A glutamate on a helix stands out at the binding site of PtsN, the PTS IIA-like nitrogen-regulatory protein of Ruminobacter, because several CDR2 side chains of the starting nanobody (VHH) converge on it. All structures here are computed, and every verdict on a mutant reflects a prediction rather than a binding measurement.

Target sequence, possibly a single domain of the protein: MSHFLSELLEKDSVLSPVLCYSKKKTFEVISTAASKKVGIPTINLLKLLNDREDLGSTYIGNGFVMPHAVIPDDAKETSILLILDKPICYNVEENTFADVFLAFFLHEKTAAEHAEELELICKDLGDSIKIKQLRFIKNISTQVHVSLLRHFDSALNDEKSEKD

Starting nanobody: QVQLQESGGGLVQPGGSLRLSCAASGRSISDFNMSWFRQAPGKEREFVAVAVVLTGRTFYADSVQGRFTVSRDDAKNTVYLQMNSLKPEDTAVYYCAISDAGGFGFLMWYWGQGTQVTVSS

Predicted structure:
């Protein structure tokens, strides 16, 4: 259980910091990075992310977004962490801004089996001081990578010990 | 908005069968993936099965594959878990959960209260 994120989020999949000025460009950057890992063209991954967003926003809160898409069973699964240099407008009507994006490209079965782990990541980063810590160190992507993985290894272990 | 009520749990002998129900109200189950999870005493809650609404596909944990079947009845707004060839290690509280139809189902919006299944001689 504690290895889920570490097996998906490789060091070179942490893009921090990145300069983008729109949600569209940010999803394009994420899709380009994911394409190199999963072997599916950028335009196809971008379409999958946008199709998912059209069913309901993947904005979590406090500038944190968890974009995601189901990919074919024969493609490699991956995660991309993108931290923007400056927040972008995510939804004008709701006055929401985003700068931290943790994206997942998974097989349907993997997502179902790890749904609670994904939910834990979502809730923890959505309400956590951890997002603020990641912003503070964003200029050093290797520190961002290590800090995030150590955080969830510790958080998962602590929650398992305390039992909800 | 969405309310889930599990039922059908109970005591059964090894090798027996049970059918769990999860009745949803407030919204149509056609809006959601419907999942089953279980939690044995002293253990973490674990995935059991899912019915994916957009594709119609079903997935099962390896420990229950071939023995459990998830299905739905749109007219009753209800999801079922048919559990056959039950083993003592299937003893747990079983939870129904719903999740966002547009993705992985990890944006979990609501959980049921659970129903106890006990498999014992």

Residues are numbered sequentially along each chain, without an antibody numbering scheme. The glutamate is target Glu108. Beside it lies a largely hydrophobic patch on the target's strands and helices, which the nanobody covers with CDR3. Each mutant is compared with the parent sequence, the best design up to that point.

## Mutant 1: Phe106Gly

Phe106Gly is expected to make little difference, and the parent sequence is retained. In the parent, this CDR3 ring lies against target Met66, His68, Leu118 and Cys122, whereas glycine makes no lasting contact. Binder Phe37 also loses touch with target Glu116. Binder Leu107, however, settles against target Ile60 and His68, which may offset the missing ring.

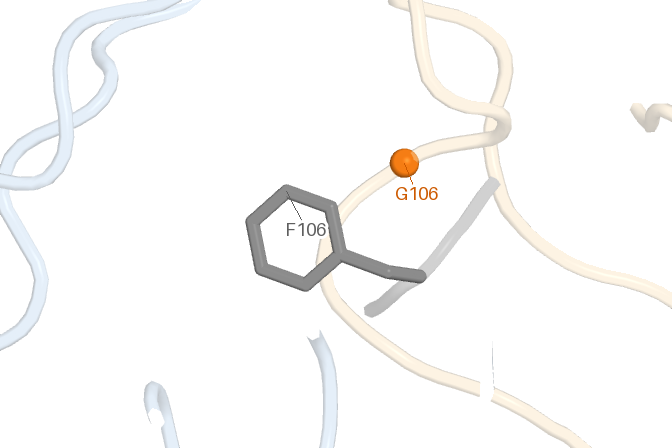
Phe106Gly, with the old binder laid onto the new pose, the old side chain in gray and the new residue in orange; target residues, blue in these close-ups, are too distant to be drawn. The close-ups each come from a single predicted structure, whose polar contacts are dashed; the text goes by what most predictions agree on, which may be fewer bonds.

## Mutant 2: Asp100Trp

Asp100Trp is expected to hurt and is discarded. Asp100 in CDR3 forms a salt bridge with target Arg52, and with tryptophan there the complex cannot be modelled reliably. The mutation both removes a complementary charge and adds a bulky ring, and either could be responsible.

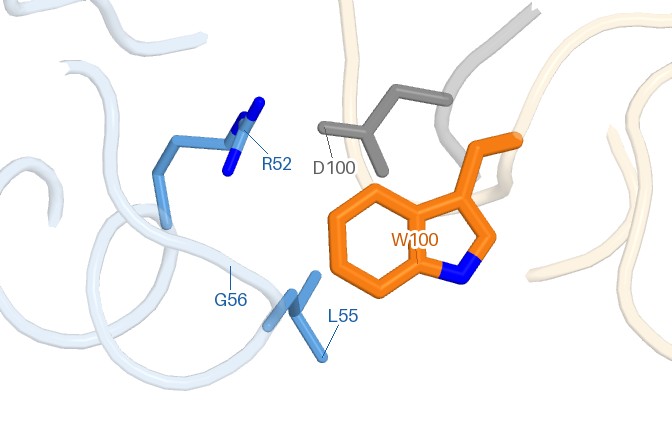
Asp100Trp beside target Arg52, Leu55 and Gly56.

## Mutant 3: Val52Ile + Arg57Pro

The CDR2 pair Val52Ile + Arg57Pro is also expected to hurt, so neither mutation is kept. In the parent, binder Val52 rests against target Glu108, and binder Arg57 forms salt bridges with target Asp73 and Glu108. The mutant's placement on the target is uncertain. Proline cannot pair with carboxylates and restricts the backbone, making it the likelier cause, although the mutations are not tested separately.

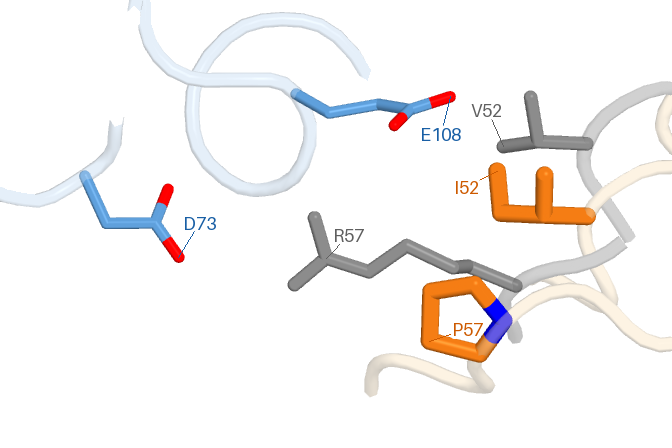
Val52Ile + Arg57Pro with target Asp73 and Glu108.

## Mutant 4: Arg57Leu + Leu107His

Arg57Leu + Leu107His is expected to hurt badly, and the parent sequence stands. Leucine removes the charge that binder Arg57 offers to target Asp73 and Glu108. Histidine replaces binder Leu107, which only grazes target Arg52, Ile60, His68 and Cys122. No dependable binding geometry emerges. The loss of arginine is shared with mutant 3, suggesting that this acidic spot prefers a positive partner, but histidine may add a penalty of its own.

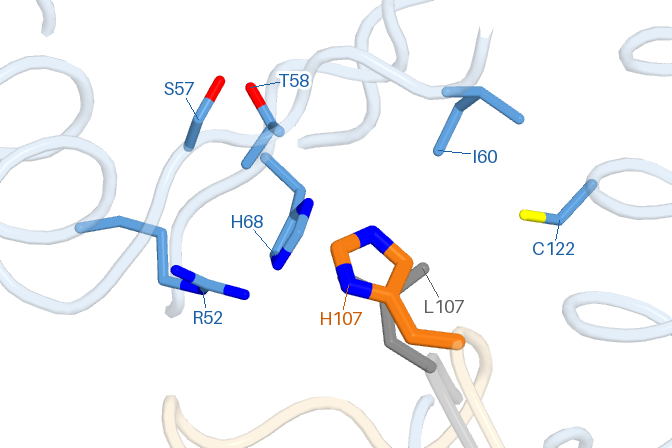
Leu107His among target Arg52, Ser57, Thr58, Ile60, His68 and Cys122.

## Mutant 5: Gly102Tyr + Phe104Tyr

With Gly102Tyr + Phe104Tyr, the expected effect is about neutral, and the pair is not adopted. Binder Tyr102 keeps the backbone hydrogen bond that glycine makes to target Arg52 and adds contact with target Leu55. Binder Phe104 sits in a pocket formed by target His68, Ala69, Val70, Phe104, Leu106, Ala111 and Leu118, but its tyrosine replacement holds only Val70.

The salt bridge from binder Asp100 to target Arg52 disappears, as does the contact of binder Phe37 with target Glu116. The new contact may balance these losses, and CDR3 appears to tolerate both tyrosines.

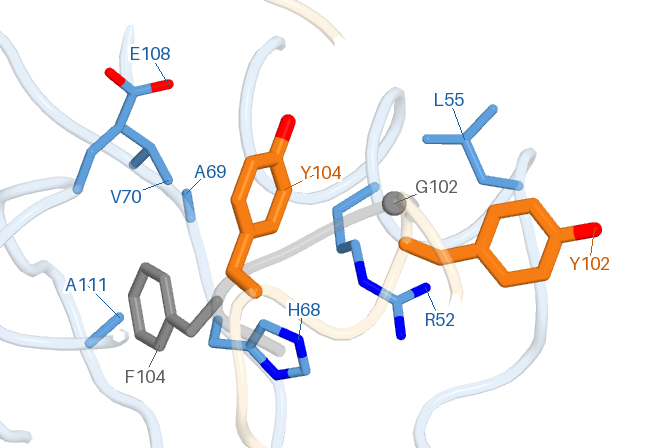
Gly102Tyr + Phe104Tyr with target Arg52, Leu55, His68, Ala69, Val70, Glu108 and Ala111.

## Mutant 6: Thr55Arg

Thr55Arg is expected to hurt and is not carried forward. Binder Thr55 in CDR2 hydrogen-bonds to target Glu108. Arginine might seem a natural partner for that carboxylate, yet the mutant has no well-defined docking position. A long side chain may fit poorly where a short hydroxyl already reaches, particularly with binder Arg57 engaging the same glutamate.

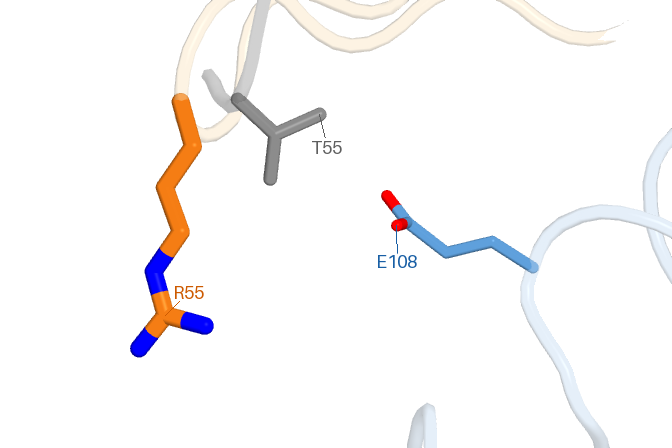
Thr55Arg near target Glu108.

## Mutant 7: Phe59Asn + Gly102Tyr

Phe59Asn + Gly102Tyr is expected to hurt severely, leaving the parent sequence unchanged. Binder Phe59 in CDR2 lies across target Glu108 and Lys109, and binder Gly102 bonds through its backbone to target Arg52. The mutant cannot be placed with confidence. Because Tyr102 is tolerated in mutant 5, suspicion falls on the small, polar asparagine, which probably cannot cover the aliphatic stems of glutamate and lysine as a ring does.

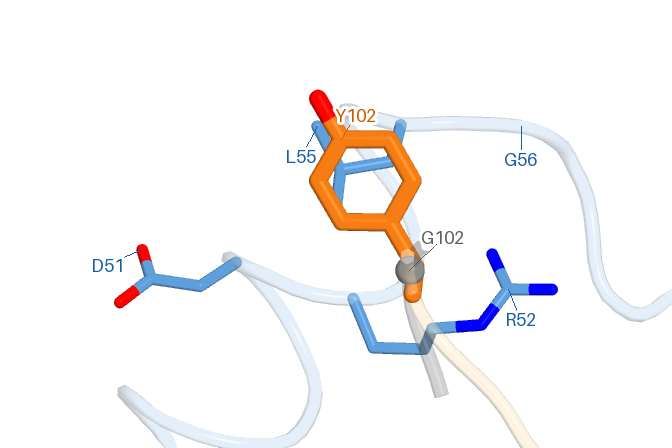
Gly102Tyr, with the mutant laid onto the earlier design's pose, beside target Asp51, Arg52, Leu55 and Gly56.

## Mutant 8: Thr55Ser

Thr55Ser is expected to help, and this mutant becomes the parent sequence. Serine preserves the hydrogen bond to target Glu108, so the contacts alone do not explain the gain. Removing threonine's methyl group may ease crowding or let the hydroxyl approach at a better angle.

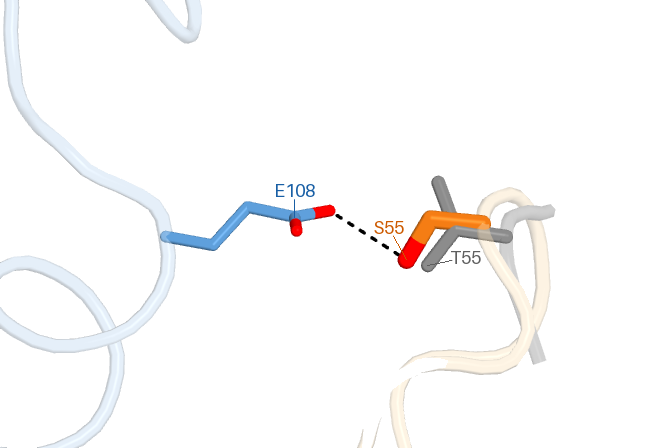
Thr55Ser beside target Glu108.

## Mutant 9: Phe59Tyr + Phe106Gln

No appreciable change is expected from Phe59Tyr + Phe106Gln, and the Ser55 parent remains. Binder Tyr59 retains the ring contacts with target Glu108 and Lys109 and adds a hydrogen bond to Glu108. Binder Gln106 stays against target Met66 and His68 and hydrogen-bonds to the histidine, but gives up the phenylalanine's contacts with target Leu118, Glu119 and Cys122. Binder Arg57 also loses its salt bridge to target Asp73. The new hydrogen bonds may simply be traded against these losses.

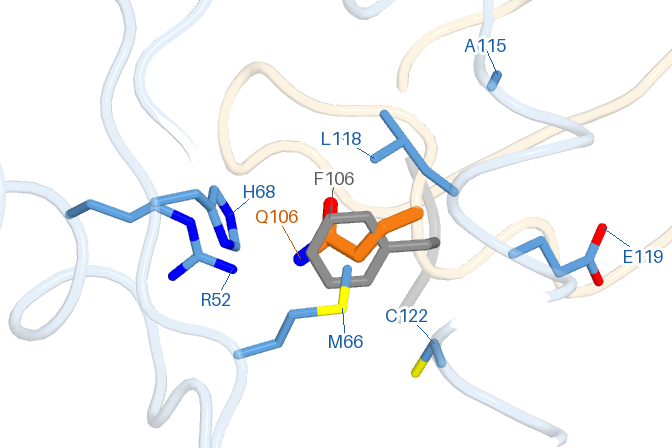
Phe106Gln with target Arg52, Met66, His68, Ala115, Leu118, Glu119 and Cys122.

## Mutant 10: Phe104Tyr + Trp109Leu

Phe104Tyr + Trp109Leu is expected to help, and both CDR3 mutations enter the parent sequence. The contacts offer no clear reason. Binder Tyr104 touches target Arg52 and Val70 in place of the broad pocket contact made by phenylalanine. Binder Leu109 does not consistently reach the target, whereas tryptophan leans on target Ala115 and Glu119. Binder Phe106 also loses target Glu119. A smaller residue at binder position 109 might let the loop settle more easily, but neither mutation can be credited alone.

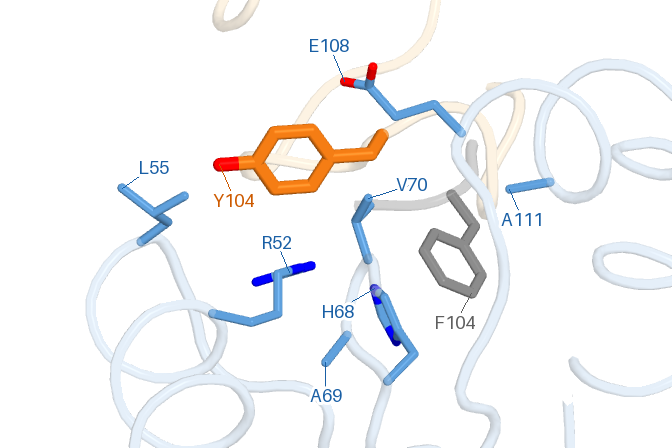
Phe104Tyr with target Arg52, Leu55, His68, Ala69, Val70, Glu108 and Ala111.

## Mutant 11: Val52Ile + Gly102Tyr

The combination Val52Ile + Gly102Tyr is expected to help and is adopted as the parent sequence. Binder Ile52, like valine in the preceding parent, only brushes target Glu108. Binder Tyr102 lies against target Arg52 and Leu55, which glycine hardly reaches in that parent.

Binder Tyr104 also gains contact with target Phe104 and hydrogen bonds to the backbone of target Ala69 and Phe104. One interpretation is that the added ring steadies CDR3 and seats Tyr104 in the pocket, although a contribution from isoleucine cannot be excluded. The tolerance of Ile52 here also points to proline as the liability in mutant 3.

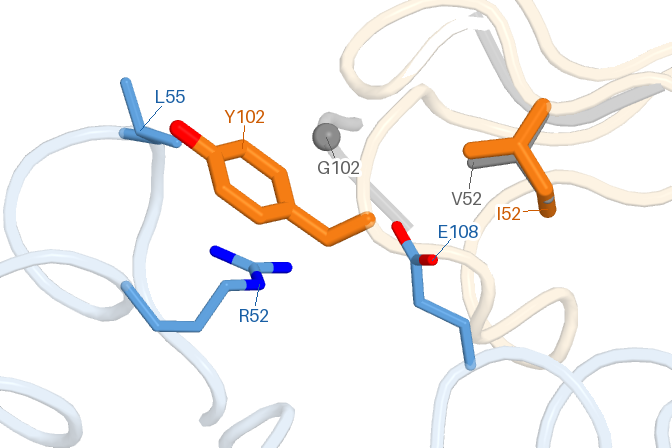
Val52Ile + Gly102Tyr, with the old binder laid onto the new pose, near target Arg52, Leu55 and Glu108.

## Mutant 12: Ile52His + Phe59Glu

Ile52His + Phe59Glu is expected to hurt greatly and is rejected. In the parent, binder Ile52 skims target Glu108 while binder Phe59 covers target Glu108 and Lys109. The mutant yields no trustworthy model of the complex. Glutamate removes the ring and could bring like charges together at target Glu108, and histidine may fit poorly too. Mutants 7, 9 and 12 together suggest an aromatic preference at binder position 59, though each carries a second mutation.

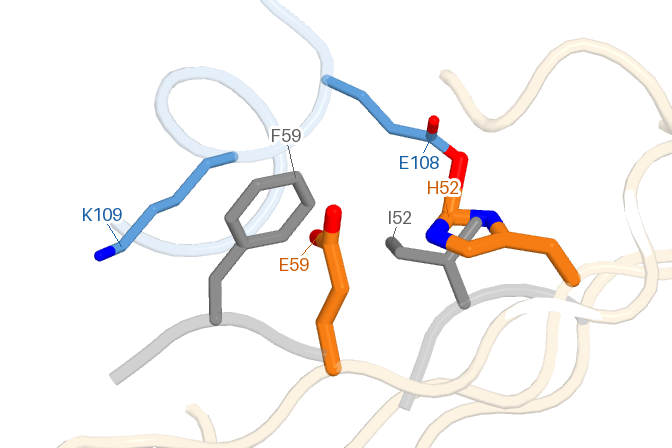
Ile52His + Phe59Glu with target Glu108 and Lys109.

## Mutant 13: Ser55Lys

Ser55Lys is expected to hurt markedly, so serine stays. The hydrogen bond to target Glu108 is lost, and lysine finds no stable partner on the target. As with arginine in mutant 6, an opposite charge does not seem to compensate for a side chain too long for the position.

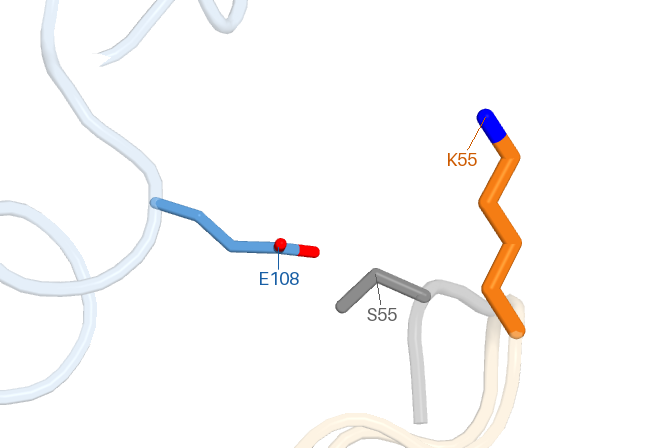
Ser55Lys near target Glu108.

## Mutant 14: Tyr104Trp

Tyr104Trp is expected to leave binding much as it is, and tyrosine is retained. In this parent, binder Tyr104 fills the pocket and hydrogen-bonds to the backbone of target Ala69, Phe104 and Leu106. Tryptophan keeps the contacts with target His68, Ala69, Val70, Leu106, Ala111 and Leu118, but loses those hydrogen bonds and the contact with target Phe104.

Meanwhile, binder Tyr102 gains backbone hydrogen bonds to target Arg52 and His68, and binder Phe106 loses target Glu119. The pocket seems to accept a larger ring, with the neighboring bonds perhaps making up for the missing hydroxyl.

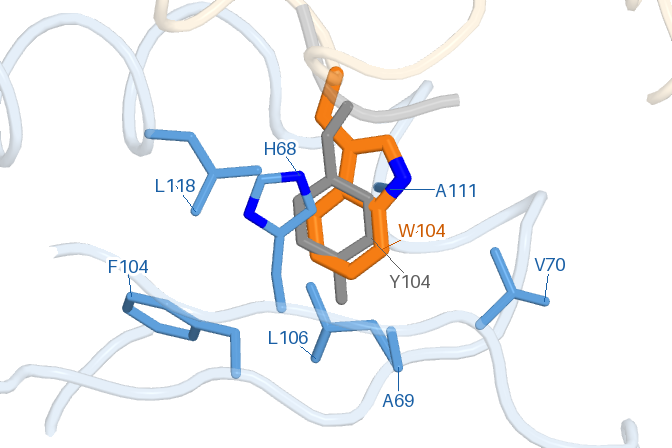
Tyr104Trp among target His68, Ala69, Val70, Phe104, Leu106, Ala111 and Leu118.

## Mutant 15: Ser55Tyr

Ser55Tyr is expected to hurt and is set aside. Tyrosine neither keeps serine's hydrogen bond to target Glu108 nor makes another persistent contact. Its hydroxyl sits much farther from the backbone, so reach and bulk probably matter here as much as the chemical group.

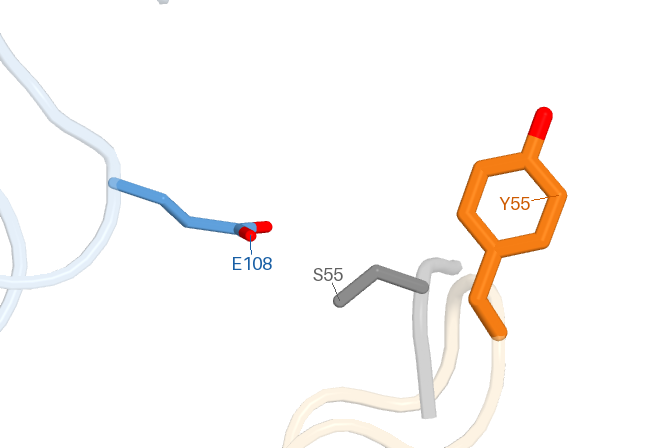
Ser55Tyr near target Glu108.

## The resulting design

The best design overall is mutant 11, which carries Val52Ile + Thr55Ser + Gly102Tyr + Phe104Tyr + Trp109Leu. It is predicted to bind far better than the starting nanobody, and its interface is modelled with confidence.

Final sequence: QVQLQESGGGLVQPGGSLRLSCAASGRSISDFNMSWFRQAPGKEREFVAVAIVLSGRTFYADSVQGRFTVSRDDAKNTVYLQMNSLKPEDTAVYYCAISDAYGYGFLMLYWGQGTQVTVSS

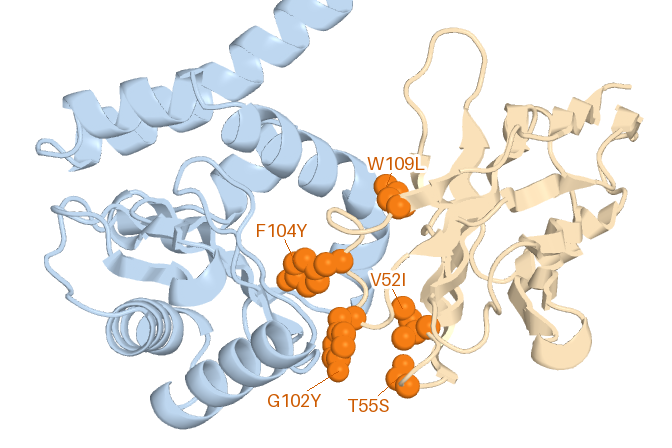
The whole final complex, with the target in pale blue, the binder in pale orange and the side chains that differ from the start as orange spheres.

In this model, framework residues flank the loop contacts. Binder Arg45 and Trp111 meet target Glu116, binder Phe47 lies on target Ala112 and Glu113, and binder Tyr60 and Asp62 engage target Lys109. None of these positions is varied, so their importance is untested. In CDR3, binder Leu109 now reaches target Ala115 and Glu119.

Around target Glu108, the predictions favor a small hydroxyl at binder position 55, with serine ahead of threonine. With less certainty, since the evidence comes from paired mutations, they favor arginine at binder 57 to pair with target Asp73 and Glu108, an aromatic ring at 59 and an aliphatic residue at 52.

In CDR3, they favor an aromatic residue at binder 104 to fill the pocket beside target Val70, where tyrosine can also bond to the backbone and tryptophan does about as well. Tyrosine at binder 102 suits target Arg52 and Leu55, at least in the final combination, while binder 106 appears permissive. The changes to avoid, on these predictions, are long or bulky side chains at binder 55, loss of the arginine at 57, a non-aromatic polar or acidic residue at 59, and tryptophan in place of Asp100.